Side-chain swaps in a minibinder against a Pedobacter DUF2442 protein

The target is a DUF2442 domain-containing protein from Pedobacter, possibly a single domain of it.

Target sequence: MGKIEEPWEPFDIQVLIEGKWERLLVIPDREEPKYELFDQQTSVGLVWPEKTAQGKVWCAEGLIAKALVDQAGEQIDQYYLNKPE

Starting binder sequence: SMAERVDTLGRVVGILIKRMPMSSEKAKRLIRKLTPLFEKYSKKMLNDPNPSRRDVEKFNELERTTYELAHMILKGDRSPRKLDRLDREADRI

Predicted starting complex, target first:
């Protein structure tokens, strides 16, 4: 139930980068649970969840900082839990 | 909210414009077509506290078409059939 509409609609998250709150645009992949993050028009990375024996972790492609990956993952999870509409 | 949807859509349009030099001619033409439609319907949605059902439906169509194109471009999908379909959808907006 919940969010059965297409998970590919873009949305905003807020993350703390170097002491400043920044708004990133998230564009979900349509086929995989992967999310591309944009600072304005520039991609800053691709993130996705994986299951481990210790629970869910968020992974990333590229040189994106671990702290940013964790924040982004938490904000993405919150978006779907609290979907505004 | 409608204001948030307009803001998000505008940021996606910006991403598409930035990707235009690396895009096929069909995709470039579609980006150029969607840009003025975004300008038109963003104004209608932001300036009218009670937009007509028809204008809202047109904004919804614009939103859907734009997000589908964004998905194609970010994945590197250059399918002429899909782009032609999206182009026809844009013509109906």
């Amino acid at each position: 139930m919940g969010k059965i509409e297409e998970p590919w609609e873009p949305f905003d998250i807020q993350v703390l980068i170097e002491g400043k709150w920044e708004r990133l645009l998230v564009i979900p992949d349509r086929e995989e649970p992967k999310y591309e993050l944009f600072d304005q028009q520039t991609s800053v990375g691709l993130v996705w969840p994986e299951k481990t024996a210790q629970g869910k972790v968020w992974c990333a492609e590229g040189l994106i900082a671990k702290a940013l990956v964790d924040q982004a993952g938490e904000q993405i999870d919150q978006y779907y839990l609290n979907k505004p509409e | 909210s409608m204001a948030e949807r307009v803001d998000t859509l505008g940021r996606v349009v910006g991403i598409l414009i930035k990707r235009m030099p690396m895009s096929s001619e069909k995709a470039k033409r579609l980006i150029r077509k969607l840009t003025p439609l975004f300008e038109k319907y963003s104004k209608k949605m932001l300036n009218d506290p009670n937009p007509s059902r028809r204008d809202v439906e047109k904004f919804n169509e614009l939103e859907r078409t734009t997000y589908e194109l964004a998905h194609m471009i970010l994945k590197g999908d250059r399918s002429p059939r899909k782009l032609d379909r999206l182009d026809r959808e844009a013509d109906r907006i």

Every structure and outcome here is computed, and none is measured.

Trial 1 makes the swap p.Leu74Val in helix 3 of the binder, where the leucine rests on the target's Ile27 and Phe38. The calculation disfavors it, so the starting design remains the parent, the best design so far. Valine touches target Glu36 and Phe38 but loses Ile27, and binder Lys75 stops packing against target Asp29. The shorter side chain probably cannot span the hydrophobic patch that leucine covers.

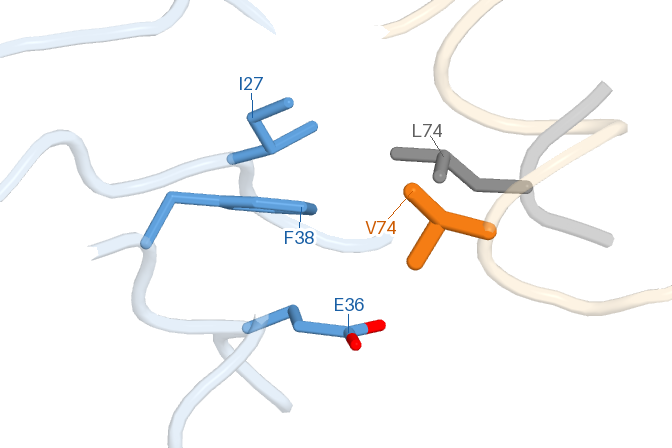
The p.Leu74Val swap near Ile27, Glu36 and Phe38, with the old side chain in gray, the new one in orange and target residues in blue. Only one of the repeated predictions is pictured each time, with dashes for its possible hydrogen bonds; only those that persist from model to model count as bonds in the text.

Trial 2 tries p.Leu74Tyr, putting an aromatic ring in place of the same leucine on target Ile27 and Phe38. This is strongly disfavored, and the parent stays. The binder can no longer be placed with confidence, so there are no reliable new contacts to read. A rigid ring with a polar tip may be a poor fit for the space.

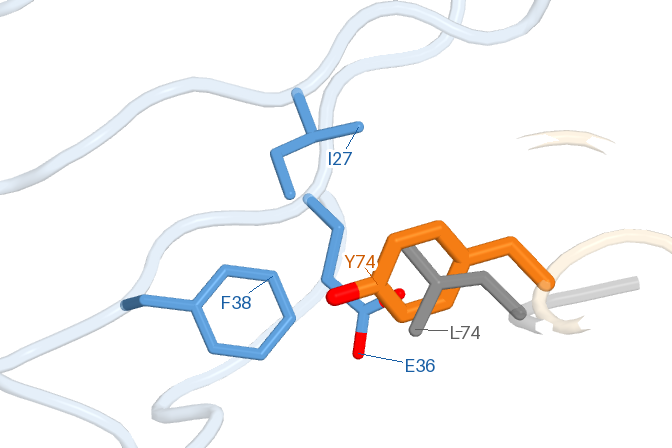
Binder position 74 in p.Leu74Tyr, with target Ile27, Glu36 and Phe38.

Trial 3 moves to helix 1 with p.Ile15Trp. The isoleucine lies against the target's Phe38 and Gln41. The calculation disfavors the swap by a wide margin, and it is dropped. No dependable binding arrangement emerges. Tryptophan is also hydrophobic but much larger, and it plausibly keeps the helix from settling against the target.

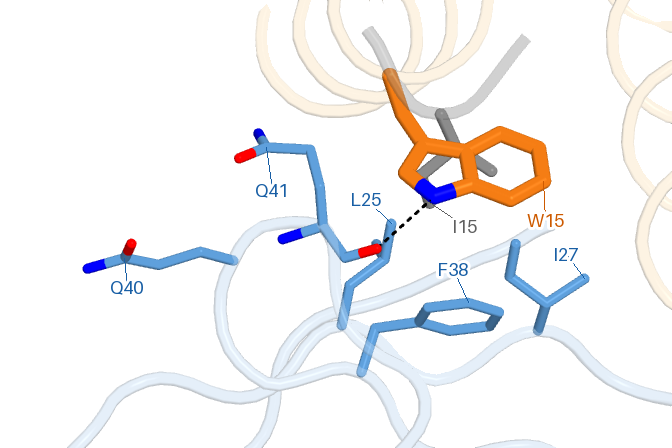
The p.Ile15Trp swap among target Leu25, Ile27, Phe38, Gln40 and Gln41.

Trial 4 is p.Leu74Gln, again replacing the leucine that contacts target Ile27 and Phe38. The result is heavily disfavored and is not kept. The binder's placement is uncertain here too. Glutamine is fairly close to leucine in size, which suggests that polarity matters as well as bulk: an amide is costly to bury against side chains that offer it no hydrogen bonds.

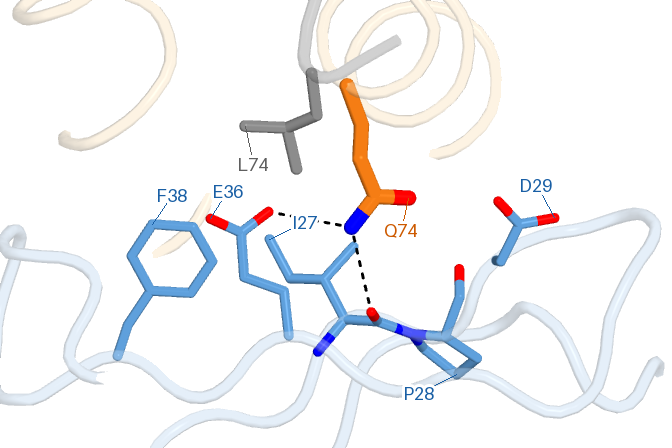
A close view of p.Leu74Gln with target Ile27, Pro28, Asp29, Glu36 and Phe38.

Trial 5 makes p.Arg5Lys in helix 1, where the arginine has no lasting contact with the target. The calculation is indifferent, and the parent is unchanged. Lysine finds no steady partner either. Elsewhere, binder Arg19 gains a salt bridge to target Glu36, while binder Glu68 loses its bridge to target Arg30. Keeping the charge at a position outside the interface probably changes little.

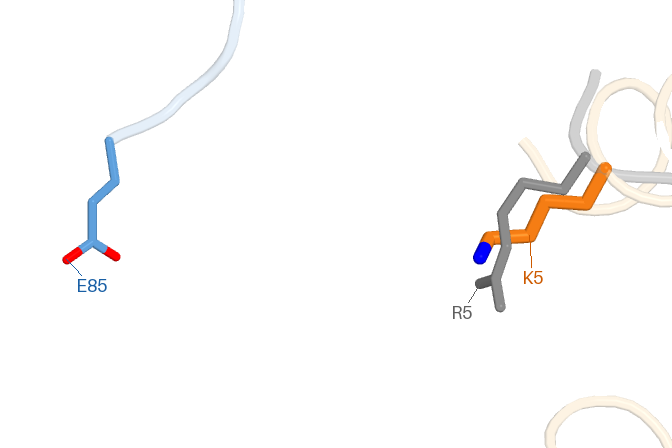
The p.Arg5Lys swap, drawn with target Glu85.

Trial 6 tests p.Arg64Ile in helix 3, at an arginine that only grazes the target's Trp8. It is neither favored nor disfavored, so the parent stands. Isoleucine makes no steady target contact, and binder Lys75 ceases to pack on target Asp29. A hydrophobic side chain seems to add nothing where it has no surface within reach.

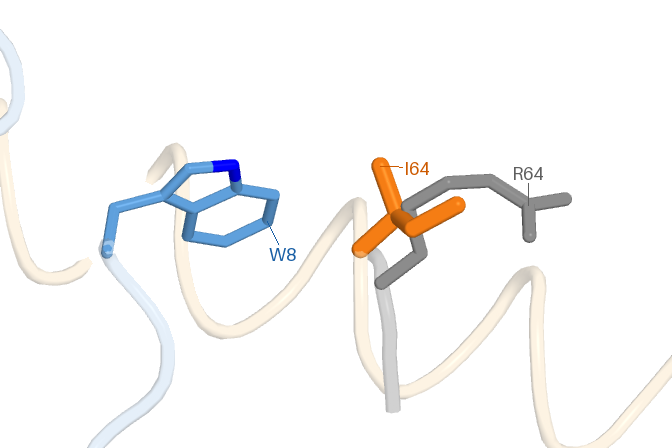
Binder position 64 in p.Arg64Ile, with target Trp8.

Trial 7 introduces p.Asp7Val in helix 1. The aspartate forms a salt bridge with the target's Arg23 but also sits near the like charge of target Asp12. Valine is disfavored by the calculation and is set aside. It has no persistent contact with the target. The swap removes both the attraction and the repulsion, and the salt bridge appears to matter more.

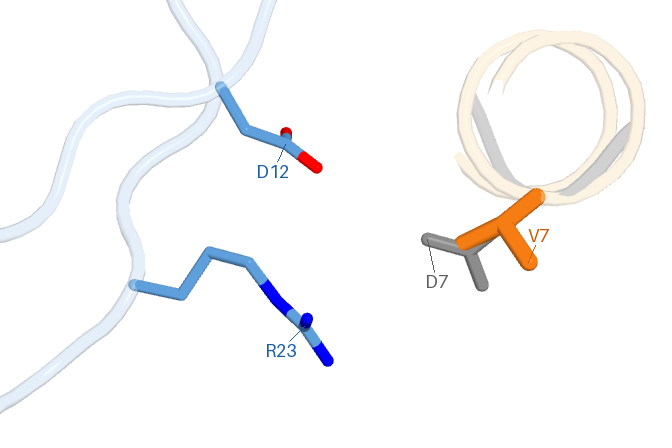
The p.Asp7Val swap, shown with target Asp12 and Arg23.

Trial 8 is p.Arg11His, one helical turn along. The arginine pairs with target Asp12, lies across Leu25 and comes close to the positive charge of Arg23. The calculation disfavors the swap, and the parent keeps its arginine. The histidine variant has no trustworthy position on the target. Being shorter and mostly uncharged, histidine is probably unable to maintain the salt bridge.

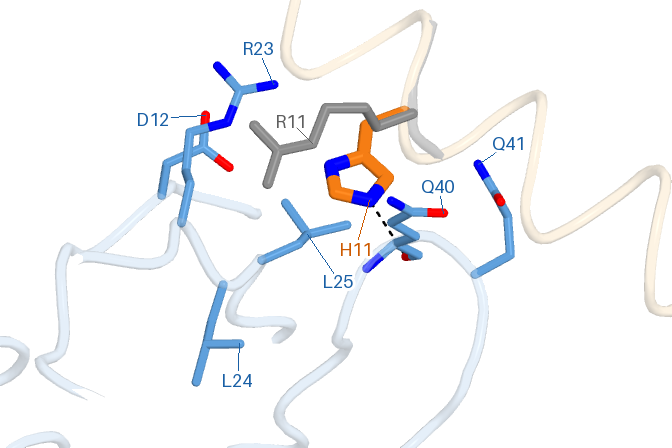
A close view of p.Arg11His with target Asp12, Arg23, Leu24, Leu25, Gln40 and Gln41.

Trial 9 makes p.Arg19Lys in helix 1, where the arginine brushes the target's Glu36 and Phe38. The outcome is about level with the parent, which is retained. Lysine has no steady target contact, so the arginine's glancing touches apparently contribute little in this design.

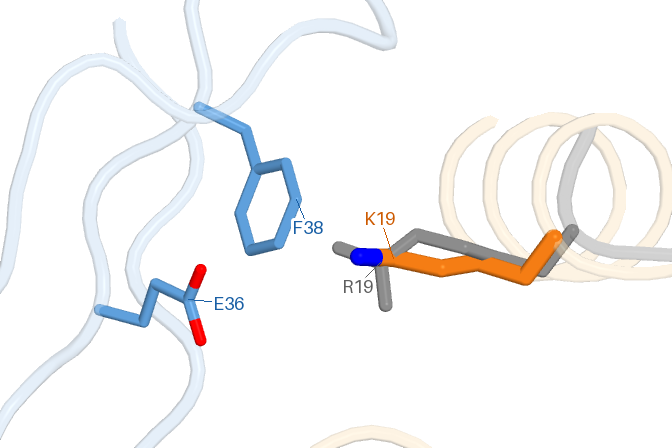
The p.Arg19Lys swap, drawn with target Glu36 and Phe38.

Trial 10 tries p.Glu68Gln in helix 3, at the glutamate that forms a salt bridge with target Arg30. This swap is disfavored and goes no further. Glutamine still lies against Arg30 but has no charge to pair with it. Binder Tyr67 picks up target Glu9, and binder Lys75 loses its packing on target Asp29. The missing negative charge is the likely cost, although the same bridge disappears in trial 5 with no net penalty.

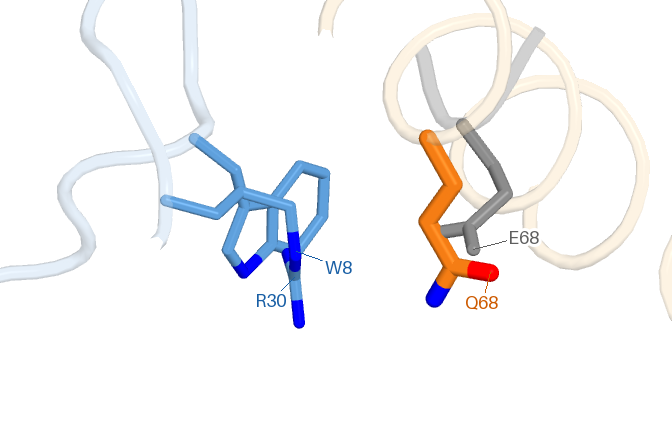
Binder position 68 in p.Glu68Gln, with target Trp8 and Arg30.

Trial 11 is p.Ala70Ile in helix 3, where the alanine makes no steady contact with the target. The calculation favors it, and this design becomes the parent. Isoleucine just reaches target Ile27, while binder His71 shifts its hydrogen bond from the backbone of target Arg30 to that of Trp8. The larger side chain may extend the hydrophobic surface beside binder Leu74, though so light a contact only partly explains the gain.

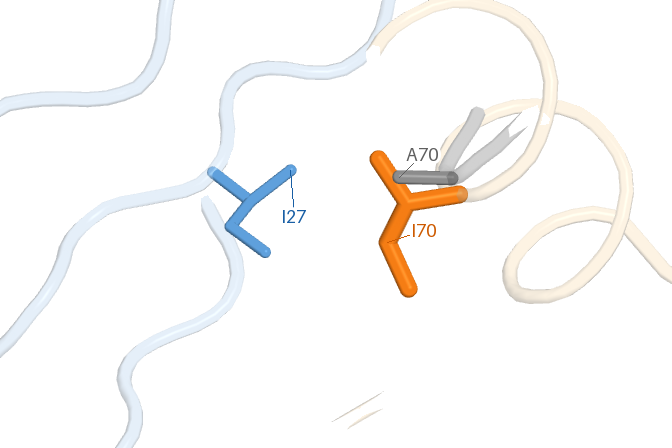
The p.Ala70Ile swap, shown with target Ile27.

Trial 12 makes p.Arg11Val on the new parent. The arginine still bridges to target Asp12 and rests on Leu25, with Arg23 nearby. Valine is disfavored, and the parent holds. It keeps the contact with Leu25 but loses the salt bridge. Taken with the histidine result, this suggests that the position needs a long, positively charged side chain, and that packing alone is not enough.

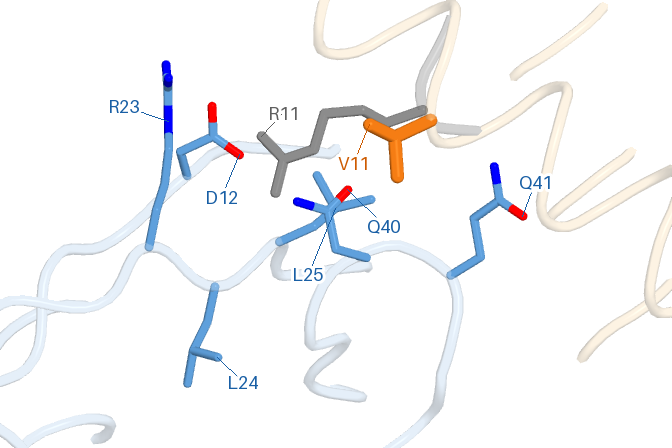
A close view of p.Arg11Val with target Asp12, Arg23, Leu24, Leu25, Gln40 and Gln41.

Trial 13 tests p.Leu74His, with the leucine still seated on the target's Ile27 and Phe38. The calculation comes down hard against it, and it is discarded. No convincing complex is predicted. Histidine, tyrosine and glutamine all bring polar groups to this patch and all fare very poorly, while nonpolar valine costs less. The site seems to need a nonpolar side chain of about leucine's length.

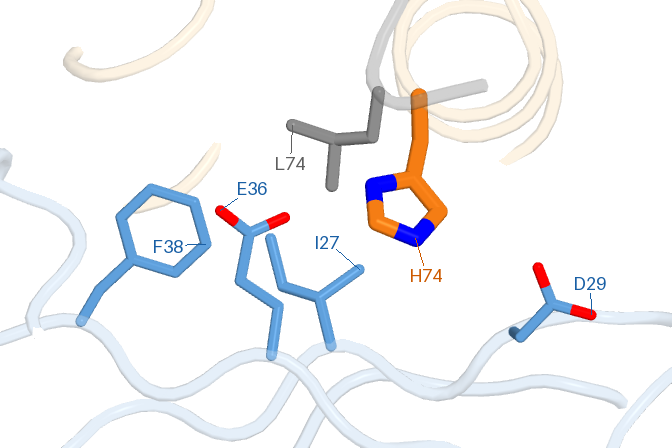
The p.Leu74His swap among target Ile27, Asp29, Glu36 and Phe38.

Trial 14 makes p.Lys75Tyr in helix 3. In the current parent, the lysine forms salt bridges with the target's Asp29 and Glu31. Tyrosine is favored by the calculation and joins Ile70 in the new parent. It packs against target Pro28 and Asp29 and hydrogen-bonds to the backbone of Ile27 and Glu36. Binder His71 now bonds to target Asp29 and returns from the Trp8 backbone to that of Arg30. Exposed salt bridges compete with water, so a ring that both packs and anchors its hydroxyl plausibly offers more.

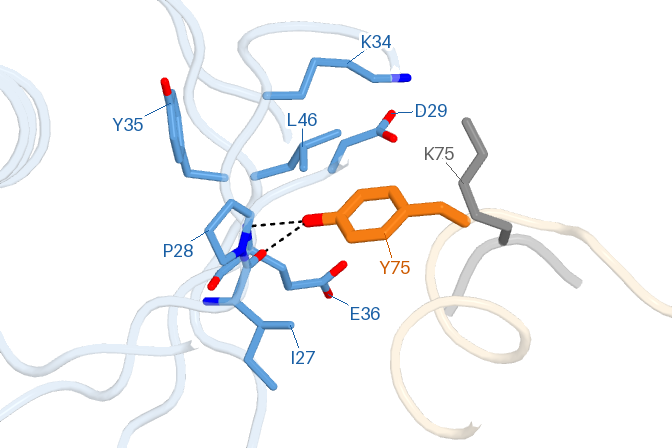
Binder position 75 in p.Lys75Tyr, with target Ile27, Pro28, Asp29, Lys34, Tyr35, Glu36 and Leu46.

Trial 15 follows with p.Tyr75Ala, replacing the tyrosine that lies on target Pro28 and Asp29 and bonds to the backbone of Ile27 and Glu36. The calculation disfavors alanine, so tyrosine stays. Alanine has no lasting target contact, and binder His71 loses its hydrogen bond to target Asp29. This supports the idea that tyrosine helps through its own contacts, beyond simply removing the lysine. It does not separate the ring's contribution from the hydroxyl's.

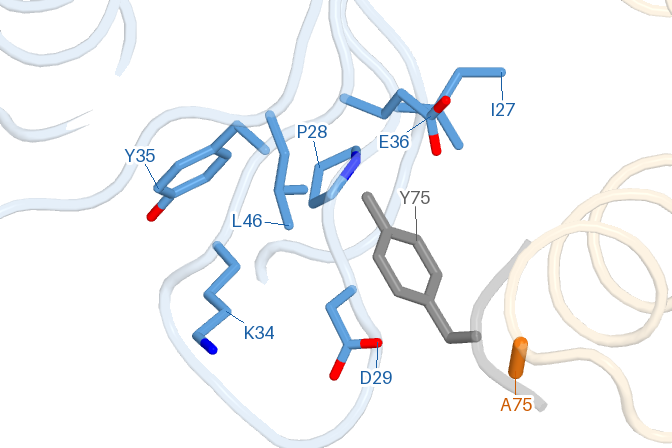
The p.Tyr75Ala swap among target Ile27, Pro28, Asp29, Lys34, Tyr35, Glu36 and Leu46.

Trial 16 is p.Asp87Ser in helix 4, at an aspartate with no steady target contact. The calculation shows no real preference, and the parent is left as it is. Serine does not engage the target either, and the position is probably too far from the interface to matter.

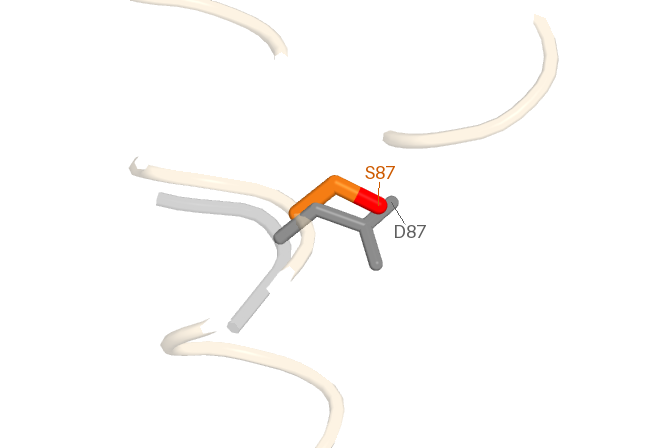
The p.Asp87Ser swap, with no target residue close enough to draw.

Trial 17 tries p.Gly14Thr in helix 1, where the glycine makes only faint contact with the target's Gln41. Threonine is disfavored and is not carried forward. It does pack against Gln41, so the contacts alone do not explain the loss. A side chain that branches so near the backbone may crowd a spot where the helix runs close to the target.

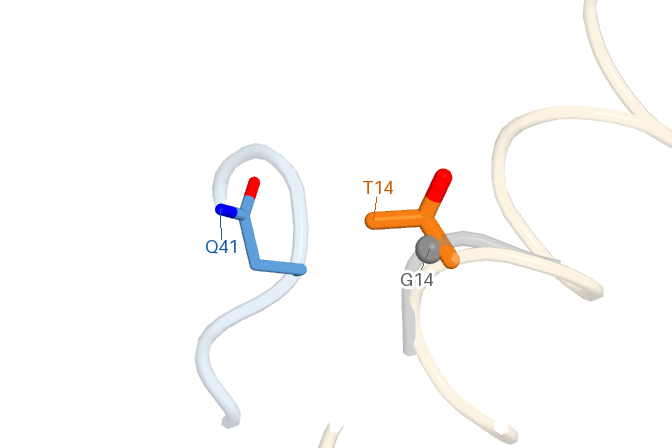
Binder position 14 in p.Gly14Thr, with target Gln41.

The best design overall carries p.Ala70Ile and p.Lys75Tyr. The calculation favors it over the start by a large margin and predicts its interface with confidence.

Final binder sequence: SMAERVDTLGRVVGILIKRMPMSSEKAKRLIRKLTPLFEKYSKKMLNDPNPSRRDVEKFNELERTTYELIHMILYGDRSPRKLDRLDREADRI

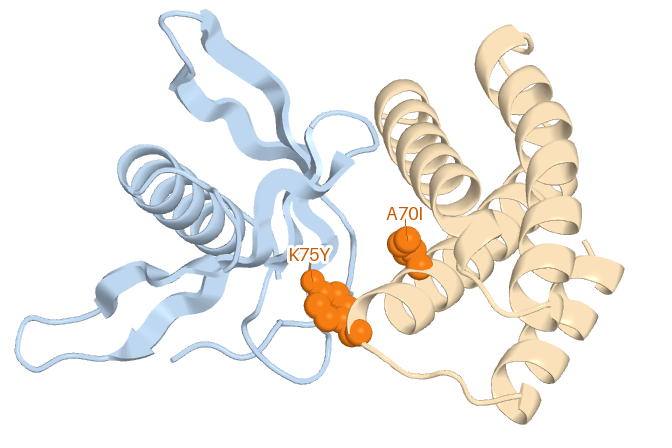
The whole final complex, with the target in pale blue, the binder in pale orange and the side chains that differ from the start as orange spheres.

The predictions favor a binder that uses helices 1 and 3 to cover the hydrophobic strand residues Ile27 and Phe38 of the target. Binder Leu74 touches both and is best left as leucine. Binder Ile15 packs against Phe38, and Ile70, which rests on Ile27 in the final model, is preferred to alanine. At binder position 75 they favor tyrosine, with its ring on target Pro28 and Asp29 and its hydroxyl reaching the target backbone.

Around this patch, the predictions favor complementary charges: binder Asp7 for target Arg23, and binder Arg11 for target Asp12. Glutamate is also preferred to glutamine at binder position 68, although its bridge to target Arg30 is not a steady feature of the final model. Binder Thr8, Tyr67 and His71 meet the target loops around Trp8, Pro10, Asp29 and Arg30, and binder Lys18 reaches target Gln41 and Thr42, but these trials do not test their side-chain preferences.

The changes to avoid, by these predictions, are a polar, aromatic or shorter side chain at binder position 74, tryptophan at 15, threonine in place of Gly14, alanine in place of Tyr75, and loss of charge at 7, 11 or 68. The swaps tried at binder positions 5, 19, 64 and 87, where contact with the target is faint or absent in the parent, make little predicted difference.